The target is an aminoglycoside phosphotransferase domain-containing protein. Its site is a largely hydrophobic surface of strands and adjoining loops, with some polar and charged residues among them. The binder is a nanobody of 126 residues.

Target sequence: MDREVLEFIIVPPFDRRHEITNSKERMEHYLGNRFPGYSFKLLPFAPVGDEDDFRVLPVMNFIDGEGVSRMCEEPRRWFIQEIADACMEFHQAPLKRFVA

Starting nanobody: EVQLVESGGGVVQPGGSLRLSCAASGFTFDYDVMYWYRQAAGIERELIASIFFQGFKIYVDSVKGRFTISRDNSENTMYLQMNSLRAEDTGLYYCARTDFSRVRYFGNYSEDVQYWGQGTLVTVSS

In silico complex, binder last:
């Protein structure tokens, strides 16, 4: 009974912590629209660290129809990266998006 | 080295309440995630709640609204307030901790956990 991950927790990079404070709900809404069927929860703070990009933490468990906690199928790395890229696009100048 | 010691377990009737504590020692506070896991007999350990260093909290659906995780960083202590207890809440409750830099997943994926406590027993019986 493998189920894909449907929920993700987004960890902002330290360099962007101030931008995210003012945009959390808009960013969650943007991600939900970009990736229909998935839900996203942005952490309100970023730790001091060496991360230059958004970290995407899959929520690996679900409760099945019998009320038992089970593990989701691990997401593909390319999908994790696609979510992280979308987070970066949300906070970068739209010039990259308008080149096409 | 790092030690996590749970306390506050006991026997309680359905509908009752207990408050668990997890005292941490042997490390300087830093960016971390702390967790409560539980394990019923014959079942693998399951995550029930997480609390991030900044106070952000995540619960599994089965305990939402009944359990409250909290932490006091000045006392190096984490708590789990358990209300409206049910027979299926019976089990051994473990405190756990991981440096935030090592966290790759959320849920029952215990591979990321660096430190475990020894557990405190909660029995909900009529």
């Amino acid at each position: 009974m493998d189920r894909e991950v449907l929920e993700f927790i987004i960890v902002p990079p330290f360099d962007r912590r101030h931008e995210i404070t003012n945009s959390k709900e808009r960013m969650e809404h943007y991600l939900g629209n970009r990736f229909p069927g998935y839900s996203f929860k942005l952490l309100p703070f970023a730790p001091v660290g060496d991360e230059d990009d958004f970290r995407v933490l899959p929520v690996m468990n679900f409760i099945d129809g019998e009320g038992v906690s089970r593990m989701c199928e691990e997401p593909r790395r390319w999908f994790i990266q696609e979510i992280a890229d979308a987070c970066m696009e949300f906070h970068q100048a739209p010039l990259k998006r308008f080149v096409a | 080295e790092v030690q996590l010691v749970e306390s506050g377990g006991g026997v309680v009737q359905p509908g009752g309440s207990l408050r668990l504590s997890c005292a941490a020692s042997g490390f300087t506070f830093d960016y971390d995630v702390m967790y409560w896991y539980r394990q019923a007999a014959g079942i693998e350990r399951e995550l029930i709640a997480s609390i991030f260093f900044q106070g952000f909290k995540i619960y599994v659906d089965s305990v939402k609204g009944r359990f409250t995780i909290s932490r006091d960083n000045s006392e190096n202590t984490m708590y789990l307030q358990m209300n409206s207890l049910r027979a299926e809440d019976t089990g051994l409750y473990y405190c756990a901790r991981t440096d935030f830099s090592r966290v790759r997943y959320f849920g029952n994926y215990s591979e990321d956990v660096q430190y475990w406590g020894q557990g405190t027993l909660v029995t909900v019986s009529s």

Every structure and binding effect here is computed rather than measured. Each step tests one replacement on the running best, initially the starting nanobody. Residues are numbered sequentially along each chain, without an antibody numbering scheme.

## Step 1: Position 103

Any binding penalty from changing valine 103 to alanine in CDR3?

Prediction: None, and no bonus either, so valine stays. Both residues make a backbone hydrogen bond to target Arg55, which probably explains why trimming the side chain matters little.

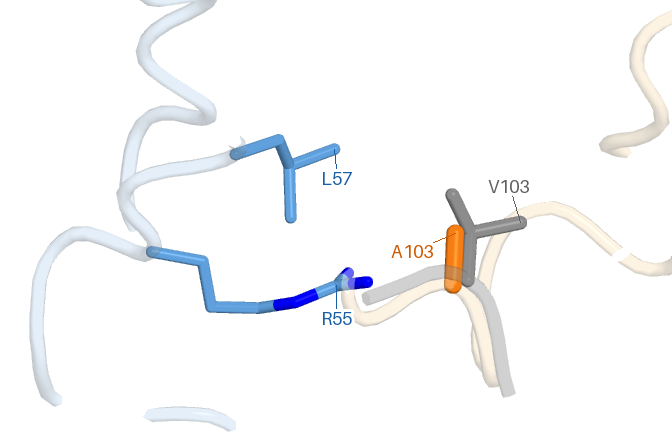
Valine 103 to alanine near target Arg55 and Leu57, with the old side chain gray, the new one orange and target residues blue. Dashes in these pictures mark polar contacts in a single prediction; only those that persist from model to model count as bonds in the text.

## Step 2: Position 105

Is tyrosine 105 to phenylalanine, in CDR3, affinity-enhancing, affinity-reducing or neutral?

Prediction: Affinity-reducing, so tyrosine stays. It rests against target Pro58, Met60 and Glu74 and hydrogen-bonds to Glu74. Phenylalanine lacks only the hydroxyl, suggesting that this group helps, but the variant cannot be placed reliably enough to show how.

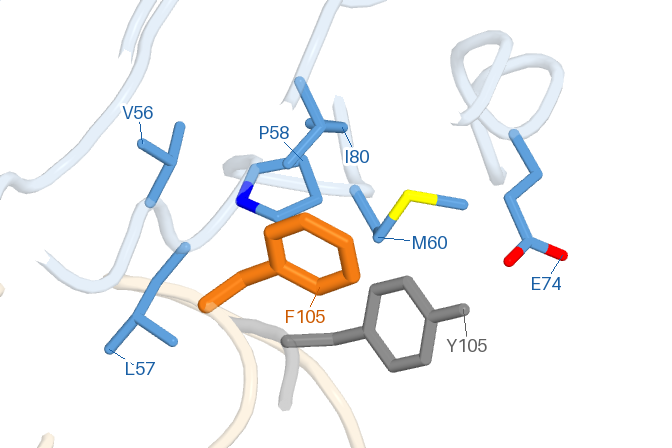
Tyrosine 105 to phenylalanine, overlaid on the earlier pose, near target Pro58, Met60 and Glu74.

## Step 3: Position 108

Is the CDR3 variant asparagine 108 to tyrosine better, worse or the same as the running best?

Prediction: Worse, and it is dropped. Asparagine hydrogen-bonds to target Ser69. A bulky ring may be unable to reproduce that short polar link, though the variant's pose is uncertain.

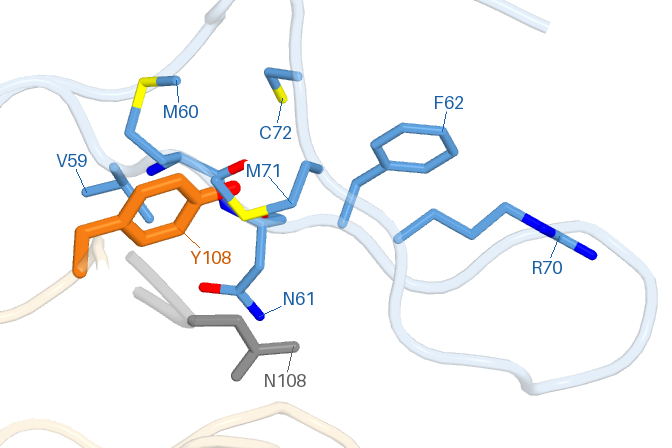
Asparagine 108 to tyrosine, overlaid on the earlier pose, near target Asn61, Arg70 and Met71.

## Step 4: Position 109

Does tyrosine 109 to methionine, in CDR3, do anything to binding?

Prediction: Yes, it strengthens it, and this variant becomes the running best. Tyrosine lies against target Met71, whereas methionine only grazes it. Binder Asn108 now meets that residue, and framework Glu46 reaches target Ser69, so removing the ring may let other residues settle in. The gain comes despite binder Tyr105 losing target Glu74 and binder Phe53 losing target Pro47.

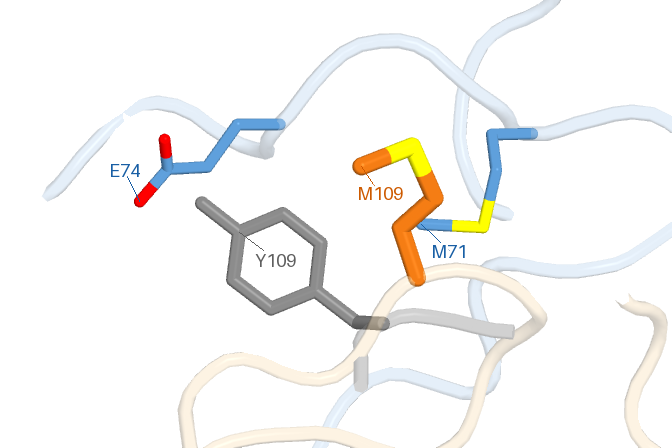
Tyrosine 109 to methionine near target Met71 and Glu74.

## Step 5: Position 107

Does glycine 107 to asparagine, in CDR3, give a better, worse or equivalent binder?

Prediction: A worse binder, so glycine stays. Glycine only brushes target Met60, Asn61 and Met71. Asparagine contacts target Val59, Met60 and Asn61, hydrogen-bonding to Asn61 and the Met60 backbone. However, the pose shifts, and binder Glu46, Phe52 and Ile58 each lose contact with a partner. Making room for a side chain seems to cost more than the new bonds return.

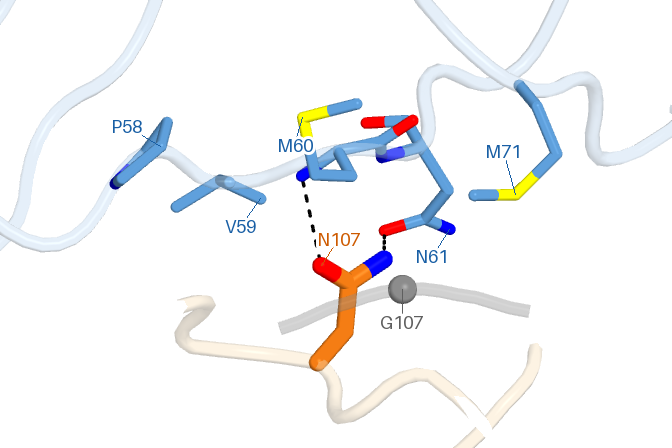
Glycine 107 to asparagine near target Val59, Met60 and Asn61.

## Step 6: Position 56

Does the nanobody bind better with phenylalanine 56 to aspartate in CDR2?

Prediction: No, far worse, so phenylalanine stays. Its ring covers target Lys41, Leu43, Pro44 and Phe45, while the aspartate variant finds no dependable pose. A small charged group is probably a poor match for this mostly nonpolar patch, even with a lysine nearby.

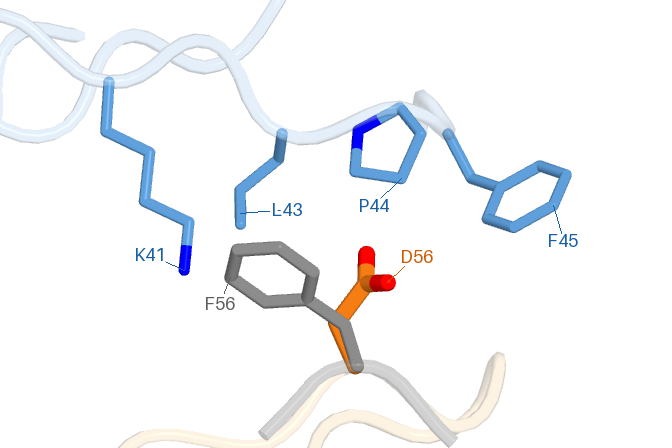
Phenylalanine 56 to aspartate near target Lys41, Leu43, Pro44 and Phe45.

## Step 7: Position 52

Any binding penalty from phenylalanine 52 to methionine in CDR2?

Prediction: Yes, a penalty, and the running best stands. Phenylalanine touches target Leu43 and Phe45, but methionine keeps only Leu43. Elsewhere, binder Tyr105 regains its hydrogen bond to target Glu74, while binder Asn108 loses its own to target Ser69. A flexible chain may support this patch less well than a ring.

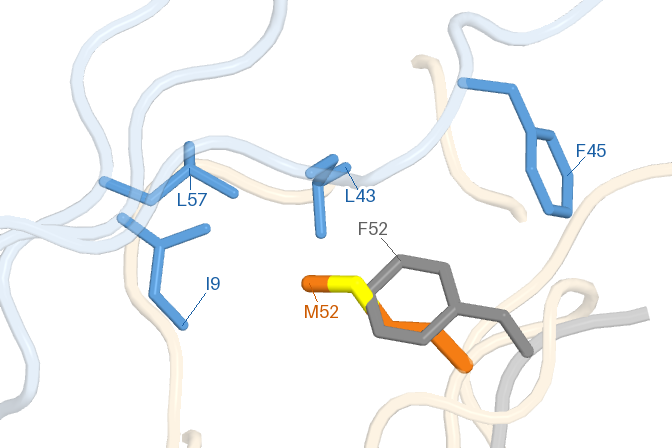
Phenylalanine 52 to methionine near target Leu43 and Phe45.

## Step 8: Position 52

Is phenylalanine 52 to isoleucine, at the same CDR2 position, affinity-enhancing, affinity-reducing or neutral?

Prediction: Strongly affinity-enhancing, and Ile52 joins Met109 in the running best. Isoleucine keeps the contact with target Phe45 and gives up Leu43, the reverse of methionine. Binder Gln54 also loses touch with target Phe45. A compact, branched side chain may fit better here, but the contacts alone do not explain so large a gain.

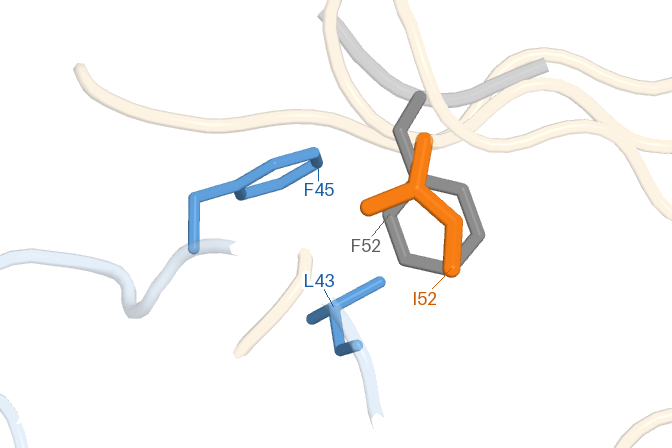
Phenylalanine 52 to isoleucine near target Leu43 and Phe45.

## Step 9: Position 105

Is the CDR3 variant tyrosine 105 to methionine better, worse or the same as the running best?

Prediction: Far worse, so tyrosine stays. At this point it contacts target Pro58, Met60 and Met71, and methionine loses Met71. Together with step 2, this suggests that both ring and hydroxyl matter, even though the running best lacks the hydrogen bond to target Glu74.

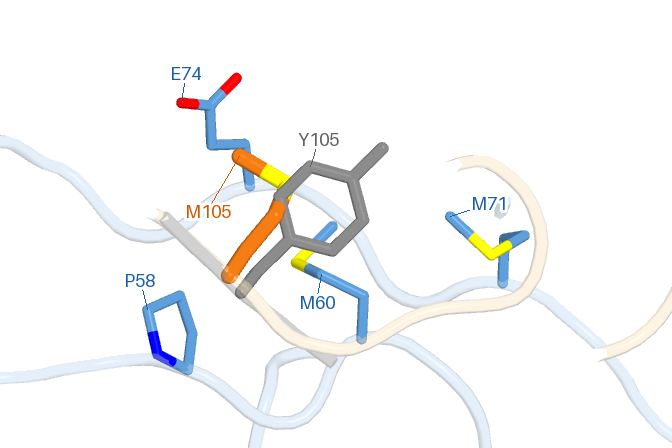
Tyrosine 105 to methionine near target Pro58, Met60 and Met71.

## Step 10: Position 106

Does phenylalanine 106 to alanine, in CDR3, affect binding at all?

Prediction: Yes, it weakens it greatly and is dropped. The backbone hydrogen bonds with target Pro58 and Met60 survive, as does contact with Ile9, but the side chain exchanges target Leu57 for Val59. A methyl group probably leaves much of the ring's hydrophobic space unfilled.

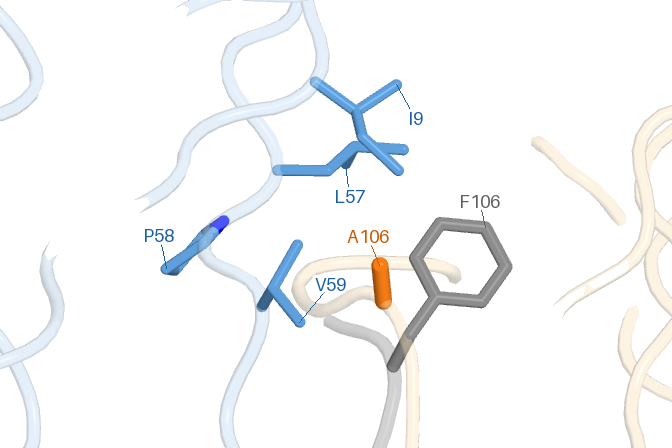
Phenylalanine 106 to alanine near target Ile9, Leu57, Pro58 and Val59.

## Step 11: Position 101

Does serine 101 to proline, in CDR3, give a better, worse or equivalent binder?

Prediction: A far worse binder, so serine stays. Serine hardly reaches target Arg55, yet the proline variant has no reliable pose. Proline restricts the backbone and removes its amide hydrogen, which may distort the loop where binder Phe100 and Val103 bond to that arginine.

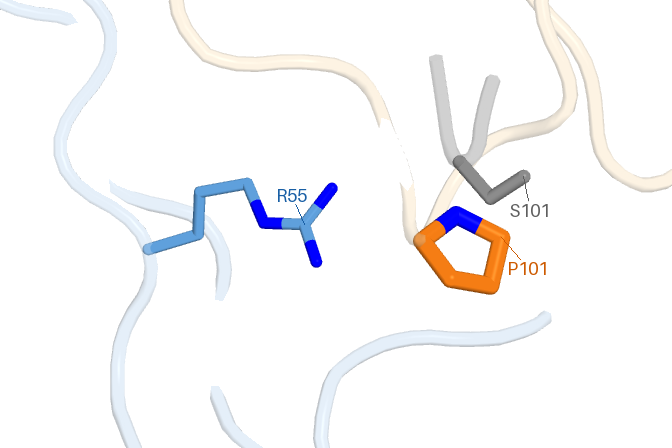
Serine 101 to proline near target Arg55.

## Step 12: Position 106

Does the nanobody bind better with phenylalanine 106 to tyrosine in CDR3?

Prediction: No, far worse, and phenylalanine stays. Like alanine, tyrosine keeps the backbone bonds and the contact with target Ile9 but trades target Leu57 for Val59. Binder Tyr105 also loses target Met71. The added hydroxyl may be too polar or too bulky for this hydrophobic spot.

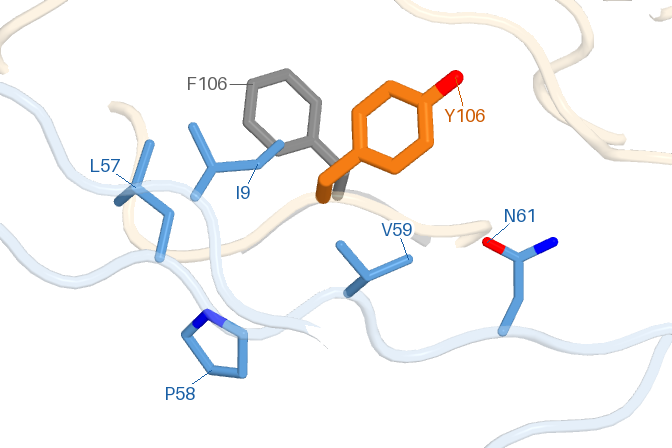
Phenylalanine 106 to tyrosine near target Ile9, Leu57, Val59 and Asn61.

## Step 13: Position 100

Any binding penalty from phenylalanine 100 to valine in CDR3?

Prediction: Yes, a large one, so phenylalanine stays. Its ring nestles among target Val11, Leu43, Pro47 and Leu57, and its backbone hydrogen-bonds to target Arg55. The variant cannot be positioned with confidence, but valine is probably too short to span this cluster.

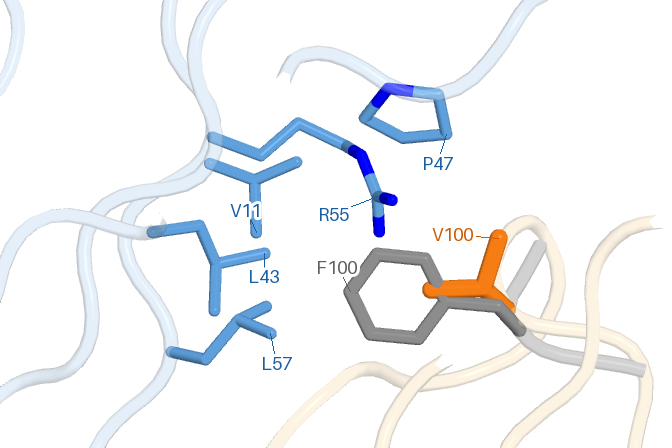
Phenylalanine 100 to valine near target Val11, Leu43, Pro47, Arg55 and Leu57.

## Step 14: Position 31

Is tyrosine 31 to leucine, in CDR1, affinity-enhancing, affinity-reducing or neutral?

Prediction: Affinity-reducing, and it is not kept. Tyrosine lies across Pro47 and Val48 in a target loop, while leucine reaches only Pro47. The longer, flat side chain appears to cover this loop better.

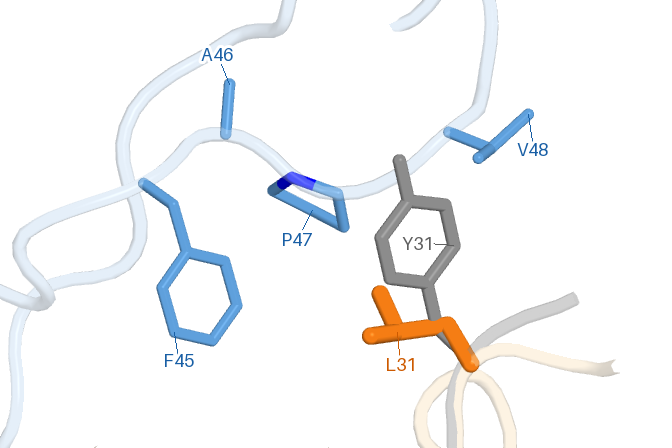
Tyrosine 31 to leucine near target Pro47 and Val48.

## Step 15: Position 108

With Ile52 and Met109 now in the binder, is asparagine 108 to tyrosine better, worse or the same as the running best?

Prediction: Far worse, so asparagine stays. It hydrogen-bonds to target Ser69 and touches Met71. Tyrosine contacts target Asn61, Arg70 and Met71 and bonds to the Met71 backbone, but the Ser69 link disappears, and binder Glu46, Ile52 and Phe56 lose contacts. The ring seems to gain its new partners at the expense of the wider fit.

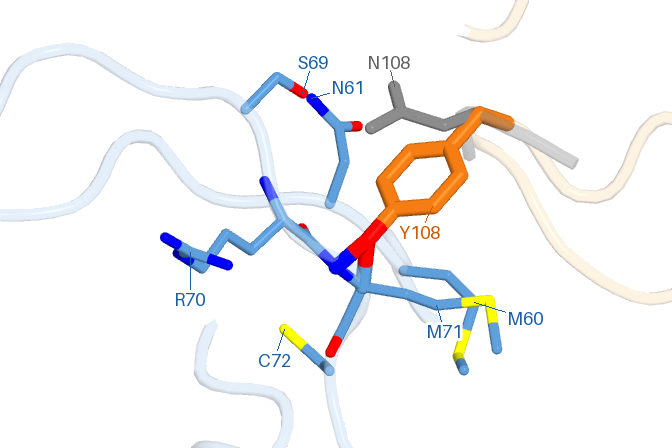
Asparagine 108 to tyrosine near target Asn61, Ser69, Arg70 and Met71.

## Step 16: Position 100

Does phenylalanine 100 to tryptophan, in CDR3, do anything to binding?

Prediction: Yes, it weakens it, so phenylalanine stays. Tryptophan retains target Val11, Leu43, Pro47 and Leu57 but loses the backbone hydrogen bond to Arg55. The larger ring may nudge the backbone aside, while its preserved packing could explain why it costs less than valine.

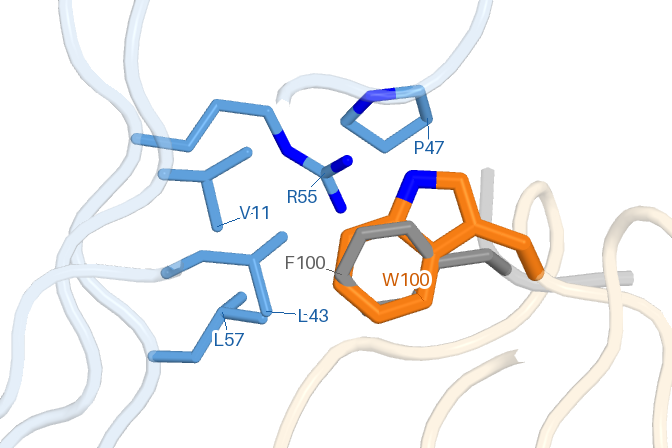
Phenylalanine 100 to tryptophan near target Val11, Leu43, Pro47, Arg55 and Leu57.

## What the predictions favor

The best design overall comes from step 8 and carries tyrosine 109 to methionine and phenylalanine 52 to isoleucine. It is predicted to bind far better than the start, with moderate confidence in the modelled interface.

Final nanobody: EVQLVESGGGVVQPGGSLRLSCAASGFTFDYDVMYWYRQAAGIERELIASIIFQGFKIYVDSVKGRFTISRDNSENTMYLQMNSLRAEDTGLYYCARTDFSRVRYFGNMSEDVQYWGQGTLVTVSS

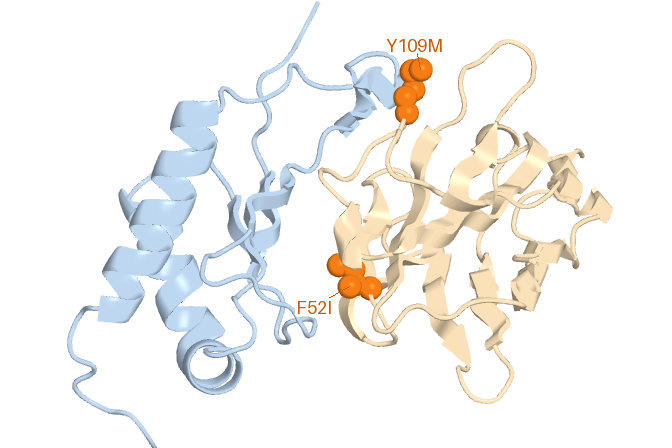
The final complex, with the target pale blue, the binder pale orange and binder side chains Ile52 and Met109 as orange spheres.

The predictions favor an interface carried by closely fitted CDR3 aromatics: Phe100 among target Val11, Leu43, Pro47 and Leu57, Tyr105 over target Pro58, Met60 and Met71, and Phe106 against target Ile9 and Leu57. Backbone hydrogen bonds tie this loop to target Arg55, Pro58 and Met60, while the binder's short, polar Asn108 reaches target Ser69.

Around that core, they favor rings at binder positions 31 and 56, branched isoleucine at 52, and methionine over tyrosine at 109. Position 103 tolerates alanine.

In the binder, they argue against aspartate at 56, methionine at 52, proline at 101 and added bulk at 107 or 108. Even conservative aromatic replacements at 100, 105 and 106 lower predicted binding, and extra local contacts appear to be a poor trade when they disturb the rest of the interface.